Designing a nanobody against a Chlorobium TusA family protein

The target is a sulfurtransferase TusA family protein from Chlorobium: MKTLRRLFLANHDIAYTLDVQGISCPANAVRVKAAVGELKDGELLEVLVDEGEAVLRVARTLKDSGYRIVKVEPREQGLSVIVSKK

The starting nanobody, numbered sequentially along its chain: QVQLQESGGGLVQAGGSLRLSCAASERTLSYYNMGWFRQAPGREREFLAQISRTGGSTYYAESVKDRTTISRDNAKNTVYLEMNNLNADDTGIYFCAAGELVRYGKAEGYDYWGQGTQVTVSS

Computed backbone of the complex, before any changes:
């Protein structure tokens, strides 16, 4: 059942998706910060973001704002970053 | 403002397949997450599939995920829905929708909607 729970968590409990691939810093981080502000307790946000400076900037913004990175997975291009409230 | 137009609907035999297209005439769809929904007579609008602005993420309703594919071609400013193995329960009006921040599996966040295209599945 672990695989089934993980699938539901990745797809079922995600409230919003935000695709900031191809968007440069700091605009990508500004968009991420706005989106996490819409999260309610128990909700997750999926952020699609480029590797390198972009993901580092987004991660720093999330940490500084008090949000938790639950999971980071590589995608065919870029990364999927799953975010929750503390 | 985004004006969306669906096409590719019509009469389809049970067991057959359908490919719908959704295009915008005035604005690029590459800024938007896109979704497909449908509504059968007397029923509430049902989420089918969504795709992120770059195509990097897709999400499907469980009831159709094994036979449905959403895709997009941003160079052609078009999003597609392919559905196989159709049955009578697939009859309805199919809508595409666009939004900048959308909820998974919900109409919330989709600000722009097409007029819809009728799909009728005969047995």
């Amino acid at each position: 059942m672990k695989t089934l729970r993980r699938l539901f968590l990745a797809n079922h409990d995600i409230a919003y998706t935000l695709d900031v691939q191809g968007i440069s810093c700091p605009a990508n981080a500004v968009r991420v910060k706005a989106a996490v502000g819409e999260l309610k307790d128990g909700e997750l946000l999926e952020v699609l973001v480029d590797e390198g400076e972009a993901v580092l900037r987004v991660a720093r913004t999330l940490k500084d704002s008090g949000y938790r990175i639950v999971k980071v997975e590589p995608r065919e291009q870029g990364l999927s970053v799953i975010v929750s409230k503390k | 403002q985004v004006q969306l137009q669906e096409s590719g609907g019509g009469l389809v035999q049970a067991g057959g397949s359908l490919r719908l297209s959704c295009a915008a005439s005035e604005r690029t769809l590459s800024y938007y997450n896109m979704g497909w929904f449908r509504q059968a007579p007397g029923r509430e609008r049902e989420f089918l599939a969504q795709i992120s602005r770059t195509g990097g993420s897709t999400y499907y309703a469980e009831s159709v995920k094994d036979r449905t594919t959403i895709s997009r071609d941003n160079a052609k400013n078009t999003v597609y829905l392919e559905m196989n193995n159709l049955n009578a329960d697939d009859t309805g009006i199919y809508f595409c929708a666009a939004g900048e921040l959308v909820r998974y599996g919900k109409a919330e966040g989709y600000d722009y909607w097409g007029q819809g295209t009728q799909v009728t599945v005969s047995s």

All structures and binding changes here are computational predictions rather than measurements.

How does Gly56 to Ala in the nanobody rate: affinity-enhancing, affinity-reducing or affinity-neutral?

Prediction: affinity-enhancing. Gly56, in the CDR2 loop, only grazes the target's Asp19, Gln21, Leu48 and Arg75. With alanine there, the backbone forms a hydrogen bond to Arg75. Alanine is less flexible than glycine and may hold the loop in a shape that suits this bond. The design becomes the current lead.

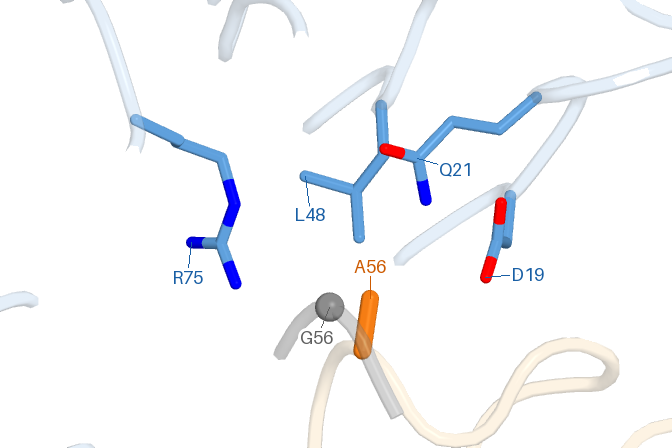
Gly56 to Ala near target Asp19, Gln21, Leu48 and Arg75, with the old side chain in gray, the new one in orange and the target's residues in blue. These views use one predicted model apiece and draw its polar contacts as dashes; some don't hold up in repeat predictions, and the text doesn't count them.

Is Thr58 to Phe, together with Arg103 to Val, an upgrade over the current lead?

Prediction: no, it's a large downgrade. Thr58 in CDR2 has no lasting contact, but Arg103 in CDR3 packs against and hydrogen-bonds to the target's Tyr16 and forms a salt bridge with Glu43, despite the like charge of Lys40 nearby. The new design cannot be placed on the target with confidence. Losing arginine's charge and reach is a plausible cause, though the phenylalanine could also contribute.

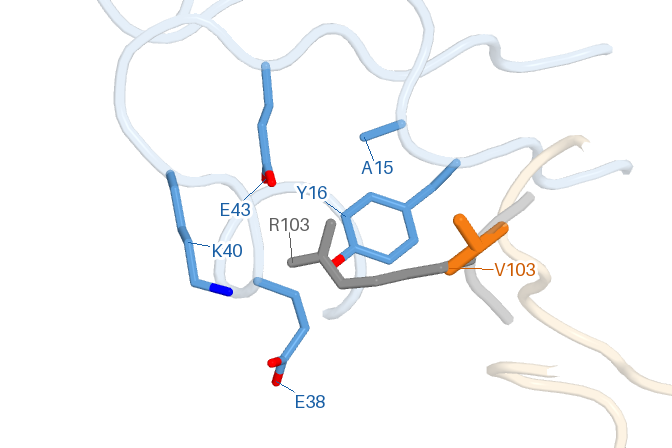
Arg103 to Val, with target Tyr16, Lys40 and Glu43.

Does Asn33 to Ala weaken or strengthen predicted binding?

Prediction: it strengthens it. Asn33 in CDR1 just brushes the target's Thr17, and alanine makes no consistent contact. The salt bridge from the nanobody's Arg53 to target Asp19 also disappears, so the contacts don't explain the gain. Ala33 joins Ala56 in the current lead.

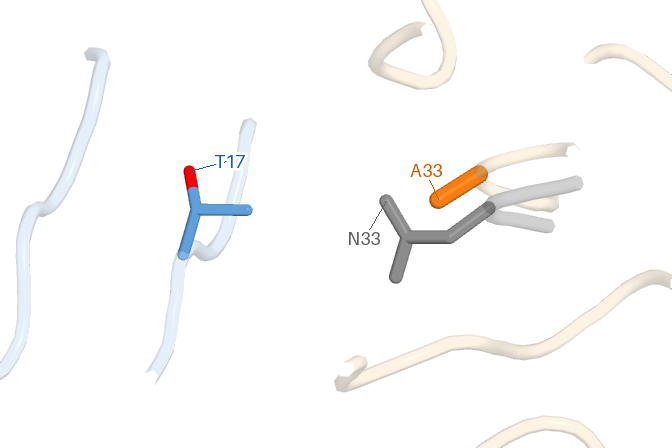
Asn33 to Ala, with target Thr17.

Is Tyr104 to Leu affinity-enhancing, affinity-reducing or affinity-neutral?

Prediction: affinity-enhancing. Tyr104 in CDR3 rests against the target's Ile14 and Thr17, hydrogen-bonds to Glu46 and makes a backbone-to-backbone hydrogen bond with Ala15. Leucine keeps only the Ile14 packing and the Ala15 bond. The ring and its hydroxyl therefore seem dispensable, and a slimmer side chain may sit more easily here. Leu104 is carried forward.

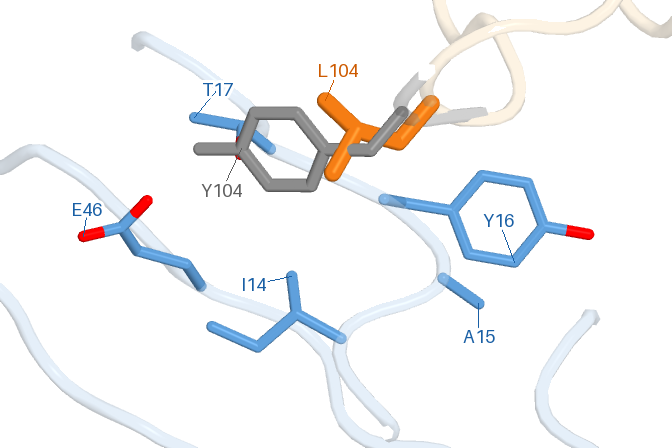
Tyr104 to Leu, with target Ile14, Ala15, Thr17 and Glu46.

Does Leu101 to Ala improve on the current lead?

Prediction: no, it's a big step down. Leu101 in CDR3 nestles among the target's strand residues Tyr16 and Leu18 and helix residues Ala35 and Glu38. Alanine reaches only Leu18. Its neighbor Val102 gains a backbone hydrogen bond with target Thr17, but that apparently cannot make up for leaving a largely hydrophobic patch uncovered.

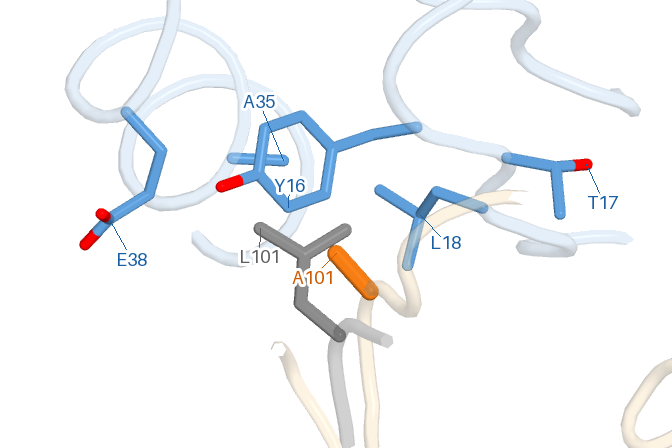
Leu101 to Ala, with target Tyr16, Leu18, Ala35 and Glu38.

Is binding expected to be weaker or stronger with the nanobody's Tyr31 changed to Leu?

Prediction: neither; it's about steady. Both side chains at this CDR1 position make only glancing contact with the target's Arg31, which suggests that the ring contributes little. The current lead keeps its tyrosine.

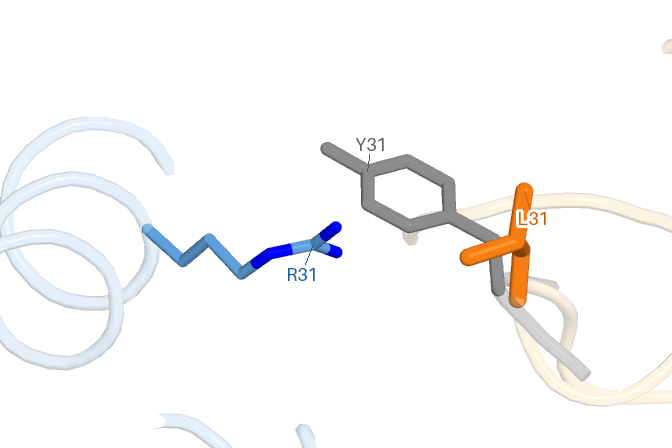
Nanobody Tyr31 to Leu, with target Arg31.

Where does Tyr110 to Phe fall: affinity-enhancing, affinity-reducing or affinity-neutral?

Prediction: roughly affinity-neutral. The substitution removes a hydroxyl from a CDR3 residue that has no regular contact with the target before or after. The nanobody's Leu104 picks up packing against target Tyr16, with no clear benefit, and Tyr110 stays.

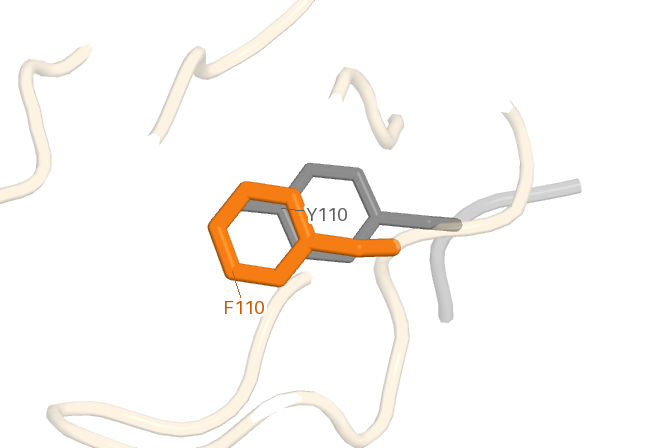
Tyr110 to Phe, with no target residue close enough to be drawn.

Is Thr54 to Val an upgrade?

Prediction: no, it's a major downgrade. Thr54 in CDR2 packs against the target's Asp19 and hydrogen-bonds to both Asp19 and Gln21. Valine has nearly the same shape, with a methyl in place of the hydroxyl. It keeps the backbone bond to Asp19 and leans on Gln21, but the side-chain hydrogen bonds are gone.

The nanobody's Arg53 gains a backbone hydrogen bond and a salt bridge to Asp19, without rescuing the design. Because the shape changes so little, the hydroxyl is very likely what this polar site needs.

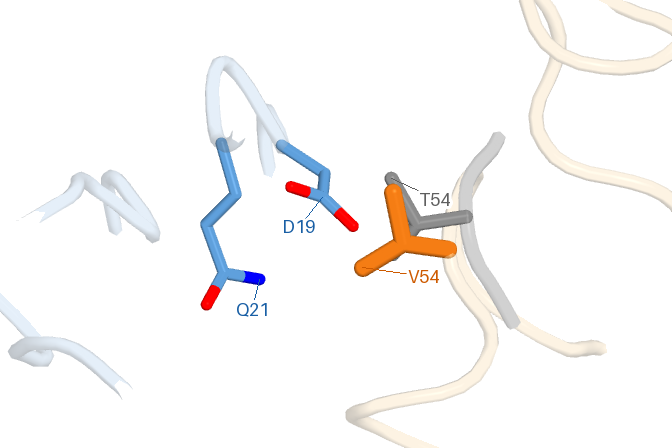
Thr54 to Val, with target Asp19 and Gln21.

Does Ser57 to Asp weaken or strengthen the modelled interaction?

Prediction: it weakens it sharply. Ser57 in CDR2 lies lightly against the target's Thr17, Leu48 and Arg75, and with aspartate no reliable binding pose emerges. A nearby arginine might seem to invite a negative charge. However, a carboxylate may be costly to bury beside Leu48, or be repelled by the target's Asp19, which this loop grips.

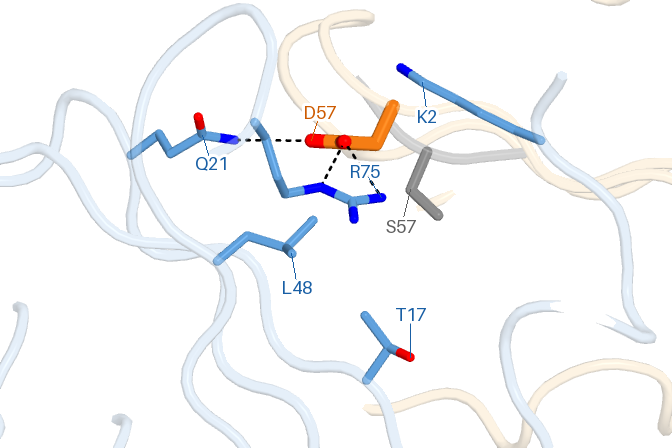
Ser57 to Asp, with target Thr17, Leu48 and Arg75 among the residues drawn.

Should Ser52 to Asn be classed as affinity-enhancing, affinity-reducing or affinity-neutral?

Prediction: strongly affinity-reducing. Ser52 in CDR2 sits against the target's Asp19 and hydrogen-bonds to it. With asparagine, the placement of the whole nanobody becomes uncertain. An amide can donate hydrogen bonds too, so the site probably depends on the exact position of serine's short hydroxyl, and polarity alone is not enough.

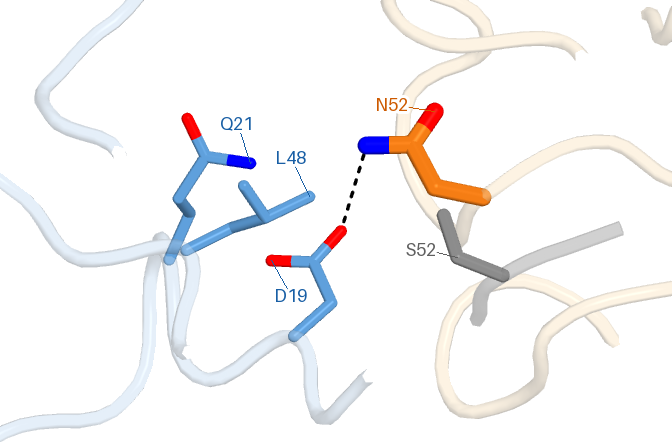
Ser52 to Asn, with target Asp19, Gln21 and Leu48.

Is Leu104 to Arg a step up from the current lead?

Prediction: no, it's a sideways move. Like leucine, arginine packs against the target's Ile14 and keeps the backbone bond with Ala15. It adds a hydrogen bond to the backbone of target Asn11, while the nanobody's Arg103 stops packing against Ala15. The position seems to tolerate a long, flexible, charged side chain when the shared contacts survive. Leu104 remains in place.

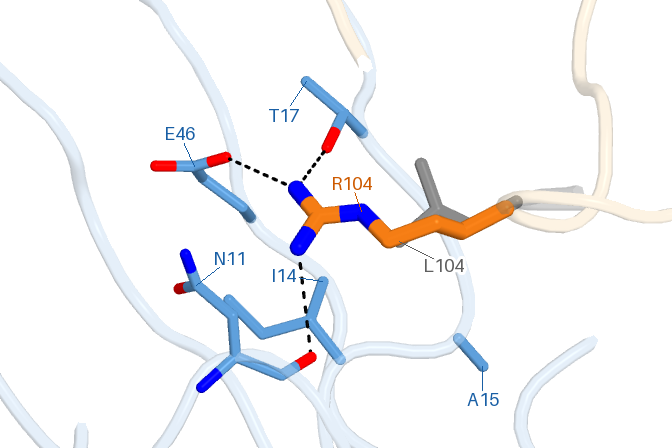
Leu104 to Arg, with target Asn11, Ile14 and Ala15 among the residues drawn.

Do Arg53 to Met and Arg103 to Ile together weaken or strengthen predicted binding?

Prediction: they weaken it severely. Arg53 in CDR2 hydrogen-bonds to the target's backbone at Asp19 and Gln21 and packs against Asp19 and Ile23, though it lies near the positive Arg31. Arg103 supplies the Tyr16 hydrogen bond and the Glu43 salt bridge. Hydrophobic side chains can make none of these polar bonds, and no dependable pose is found. Since both arginines go at once, the loss can't be assigned to either.

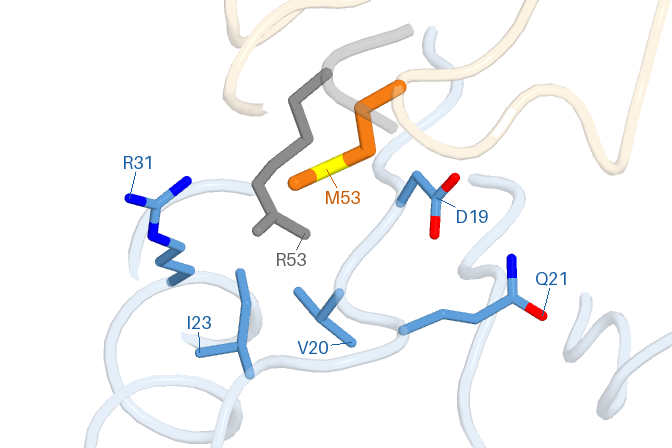
Arg53 to Met, with target Asp19, Gln21, Ile23 and Arg31 among the residues drawn.

Which describes Leu104 to Pro: affinity-enhancing, affinity-reducing or affinity-neutral?

Prediction: affinity-reducing, by a wide margin. Leucine's packing against the target's Ile14 and its backbone bond with Ala15 both vanish, and proline merely skims Ile14, Ala15 and Tyr16. Proline has no backbone NH to donate and restricts the shape of the loop, and either could break the pairing with Ala15.

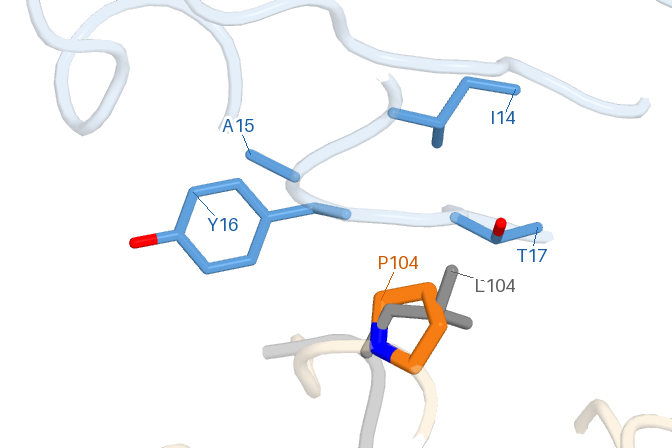
Leu104 to Pro, with target Ile14, Ala15, Tyr16 and Thr17.

Is Val102 to Ile, combined with Leu104 to Phe, an upgrade?

Prediction: no, it's a steep downgrade. At position 102 in CDR3, valine lightly touches the target's Ala15 and Tyr16, and isoleucine adds only a faint contact with Thr17. Phe104 packs against Ile14 and Thr17 but lacks leucine's backbone bond with Ala15. That missing bond may matter, as it seems to with proline, although either substitution or the combination could be responsible.

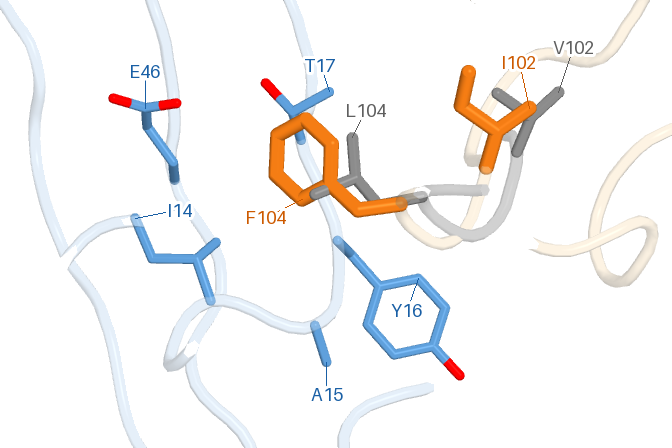
Val102 to Ile and Leu104 to Phe, with target Ile14, Ala15, Tyr16, Thr17 and Glu46.

Does pairing Tyr59 to Lys with Leu104 to Asn weaken or strengthen binding in the model?

Prediction: it strengthens it. Tyr59 in CDR2 has no persistent contact, and lysine only just reaches the target's Thr17. Asn104 gives up leucine's packing against Ile14 but keeps the backbone bond with Ala15. It also hydrogen-bonds to Thr17 and the backbone of Ile14, and packs against Ala15 and Tyr16. The nanobody's Arg103 loses its packing against Ala15.

A compact amide seems well suited to these polar groups, but the gain belongs to the pair of substitutions. Both enter the current lead.

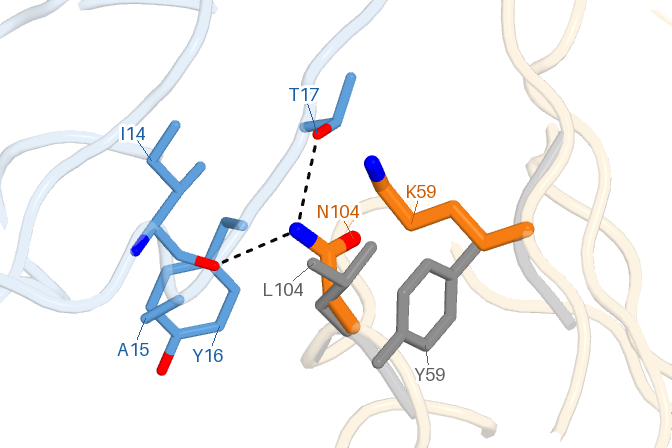
Tyr59 to Lys and Leu104 to Asn, with target Ile14, Ala15, Tyr16 and Thr17.

Does Asn104 to Phe count as affinity-enhancing, affinity-reducing or affinity-neutral?

Prediction: affinity-reducing. Phenylalanine retains the backbone bond with the target's Ala15 but loses the hydrogen bonds to Ile14 and Thr17 and the packing against Ala15 and Tyr16. With Lys59 present in both designs, this comparison favors the amide over the ring and suggests that the backbone bond is only part of what position 104 offers. Asn104 stays.

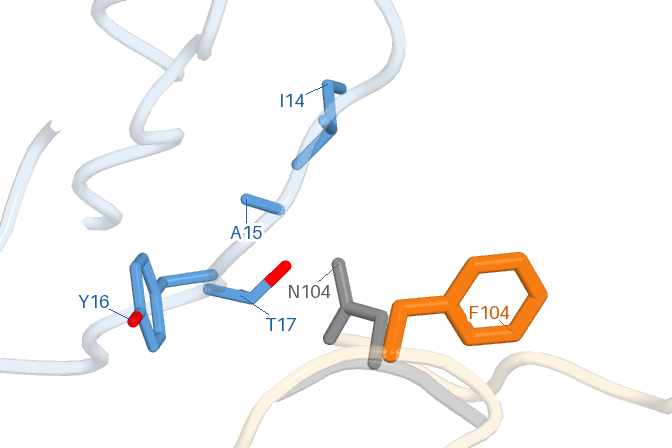
Asn104 to Phe, with target Ile14, Ala15, Tyr16 and Thr17.

Is Leu101 to Ile an upgrade over the current lead?

Prediction: no, it comes out about level. Isoleucine still packs against the target's Tyr16 and Ala35, and trades Leu18 and Glu38 for Ala34. The nanobody's Glu108 also ends up near the like-charged target Glu38. Set beside the alanine result, this suggests that the patch needs hydrophobic bulk but is flexible about branching. Leu101 is retained.

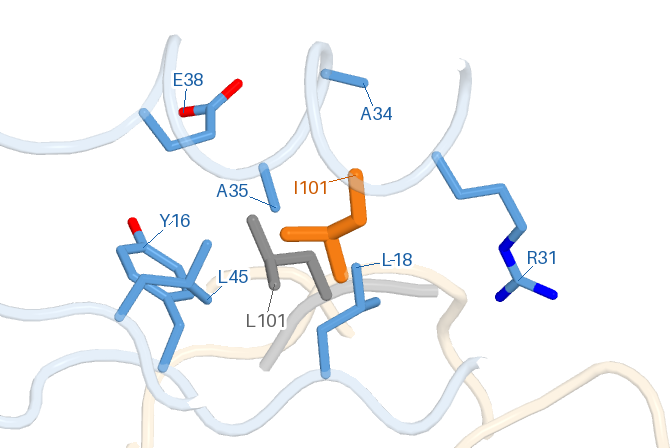
Leu101 to Ile, with target Tyr16, Leu18, Ala34, Ala35 and Glu38 among the residues drawn.

Does Ser52 to Phe weaken or strengthen the predicted binding?

Prediction: it weakens it. Serine's hydrogen bond and packing with the target's Asp19 are lost, and the ring rests against Thr17 instead. The nanobody's Arg103 is no longer close to the positive target Lys40, but the design still falls behind. The drop is milder than with asparagine, so size alone isn't the explanation. Both replacements remove the hydroxyl, which is the likelier common cause.

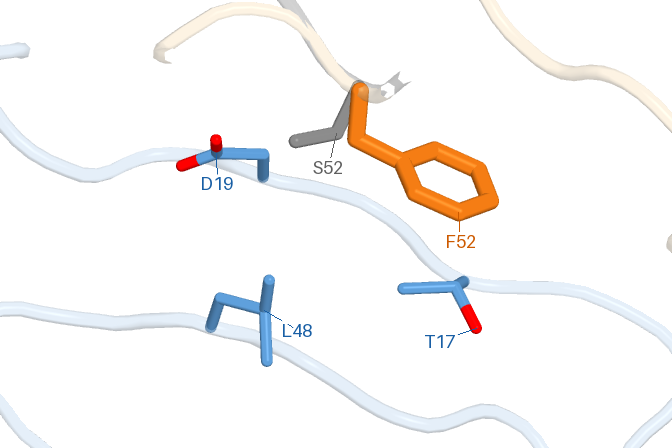
Ser52 to Phe, with target Thr17, Asp19 and Leu48.

The best design overall carries Asn33 to Ala, Gly56 to Ala, Tyr59 to Lys and Tyr104 to Asn. It is predicted to bind far better than the starting nanobody, with a confidently modelled interface.

Its sequence is: QVQLQESGGGLVQAGGSLRLSCAASERTLSYYAMGWFRQAPGREREFLAQISRTGASTKYAESVKDRTTISRDNAKNTVYLEMNNLNADDTGIYFCAAGELVRNGKAEGYDYWGQGTQVTVSS

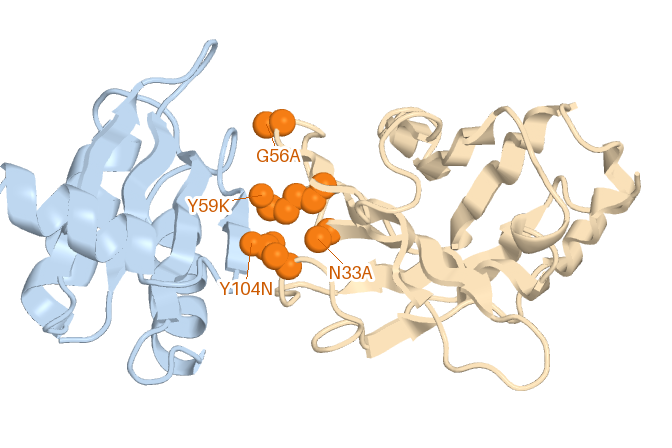
The final complex, with the target in pale blue, the nanobody in pale orange and the side chains that differ from the start as orange spheres.

So what does this target want from a binder? Around its Asp19 and Gln21, the predictions favor small, well-placed hydroxyls, supplied by Ser52 and Thr54 in CDR2. Arg53 bonds to the target's backbone alongside them, and alanine is preferred to glycine at position 56, where the nanobody's backbone meets target Arg75. In CDR1, the backbone of Tyr31 bonds to target Arg31 in the final model, and Ala33 is favored for reasons the contacts don't reveal.

In CDR3, the predictions favor leucine or isoleucine at position 101 to cover the patch between the target's Tyr16 and Ala35. Arg103 reaches target Tyr16 and Glu43 and, like Arg53, looks worth keeping, although neither is changed on its own. Position 104 does best with a backbone that pairs with target Ala15 and a compact amide that reaches Ile14 and Thr17, as Asn104 does in the company of Lys59.

The predictions argue against removing the hydroxyl at nanobody position 52 or 54, placing aspartate at 57, shrinking 101 to alanine, or putting proline or an aromatic ring at 104.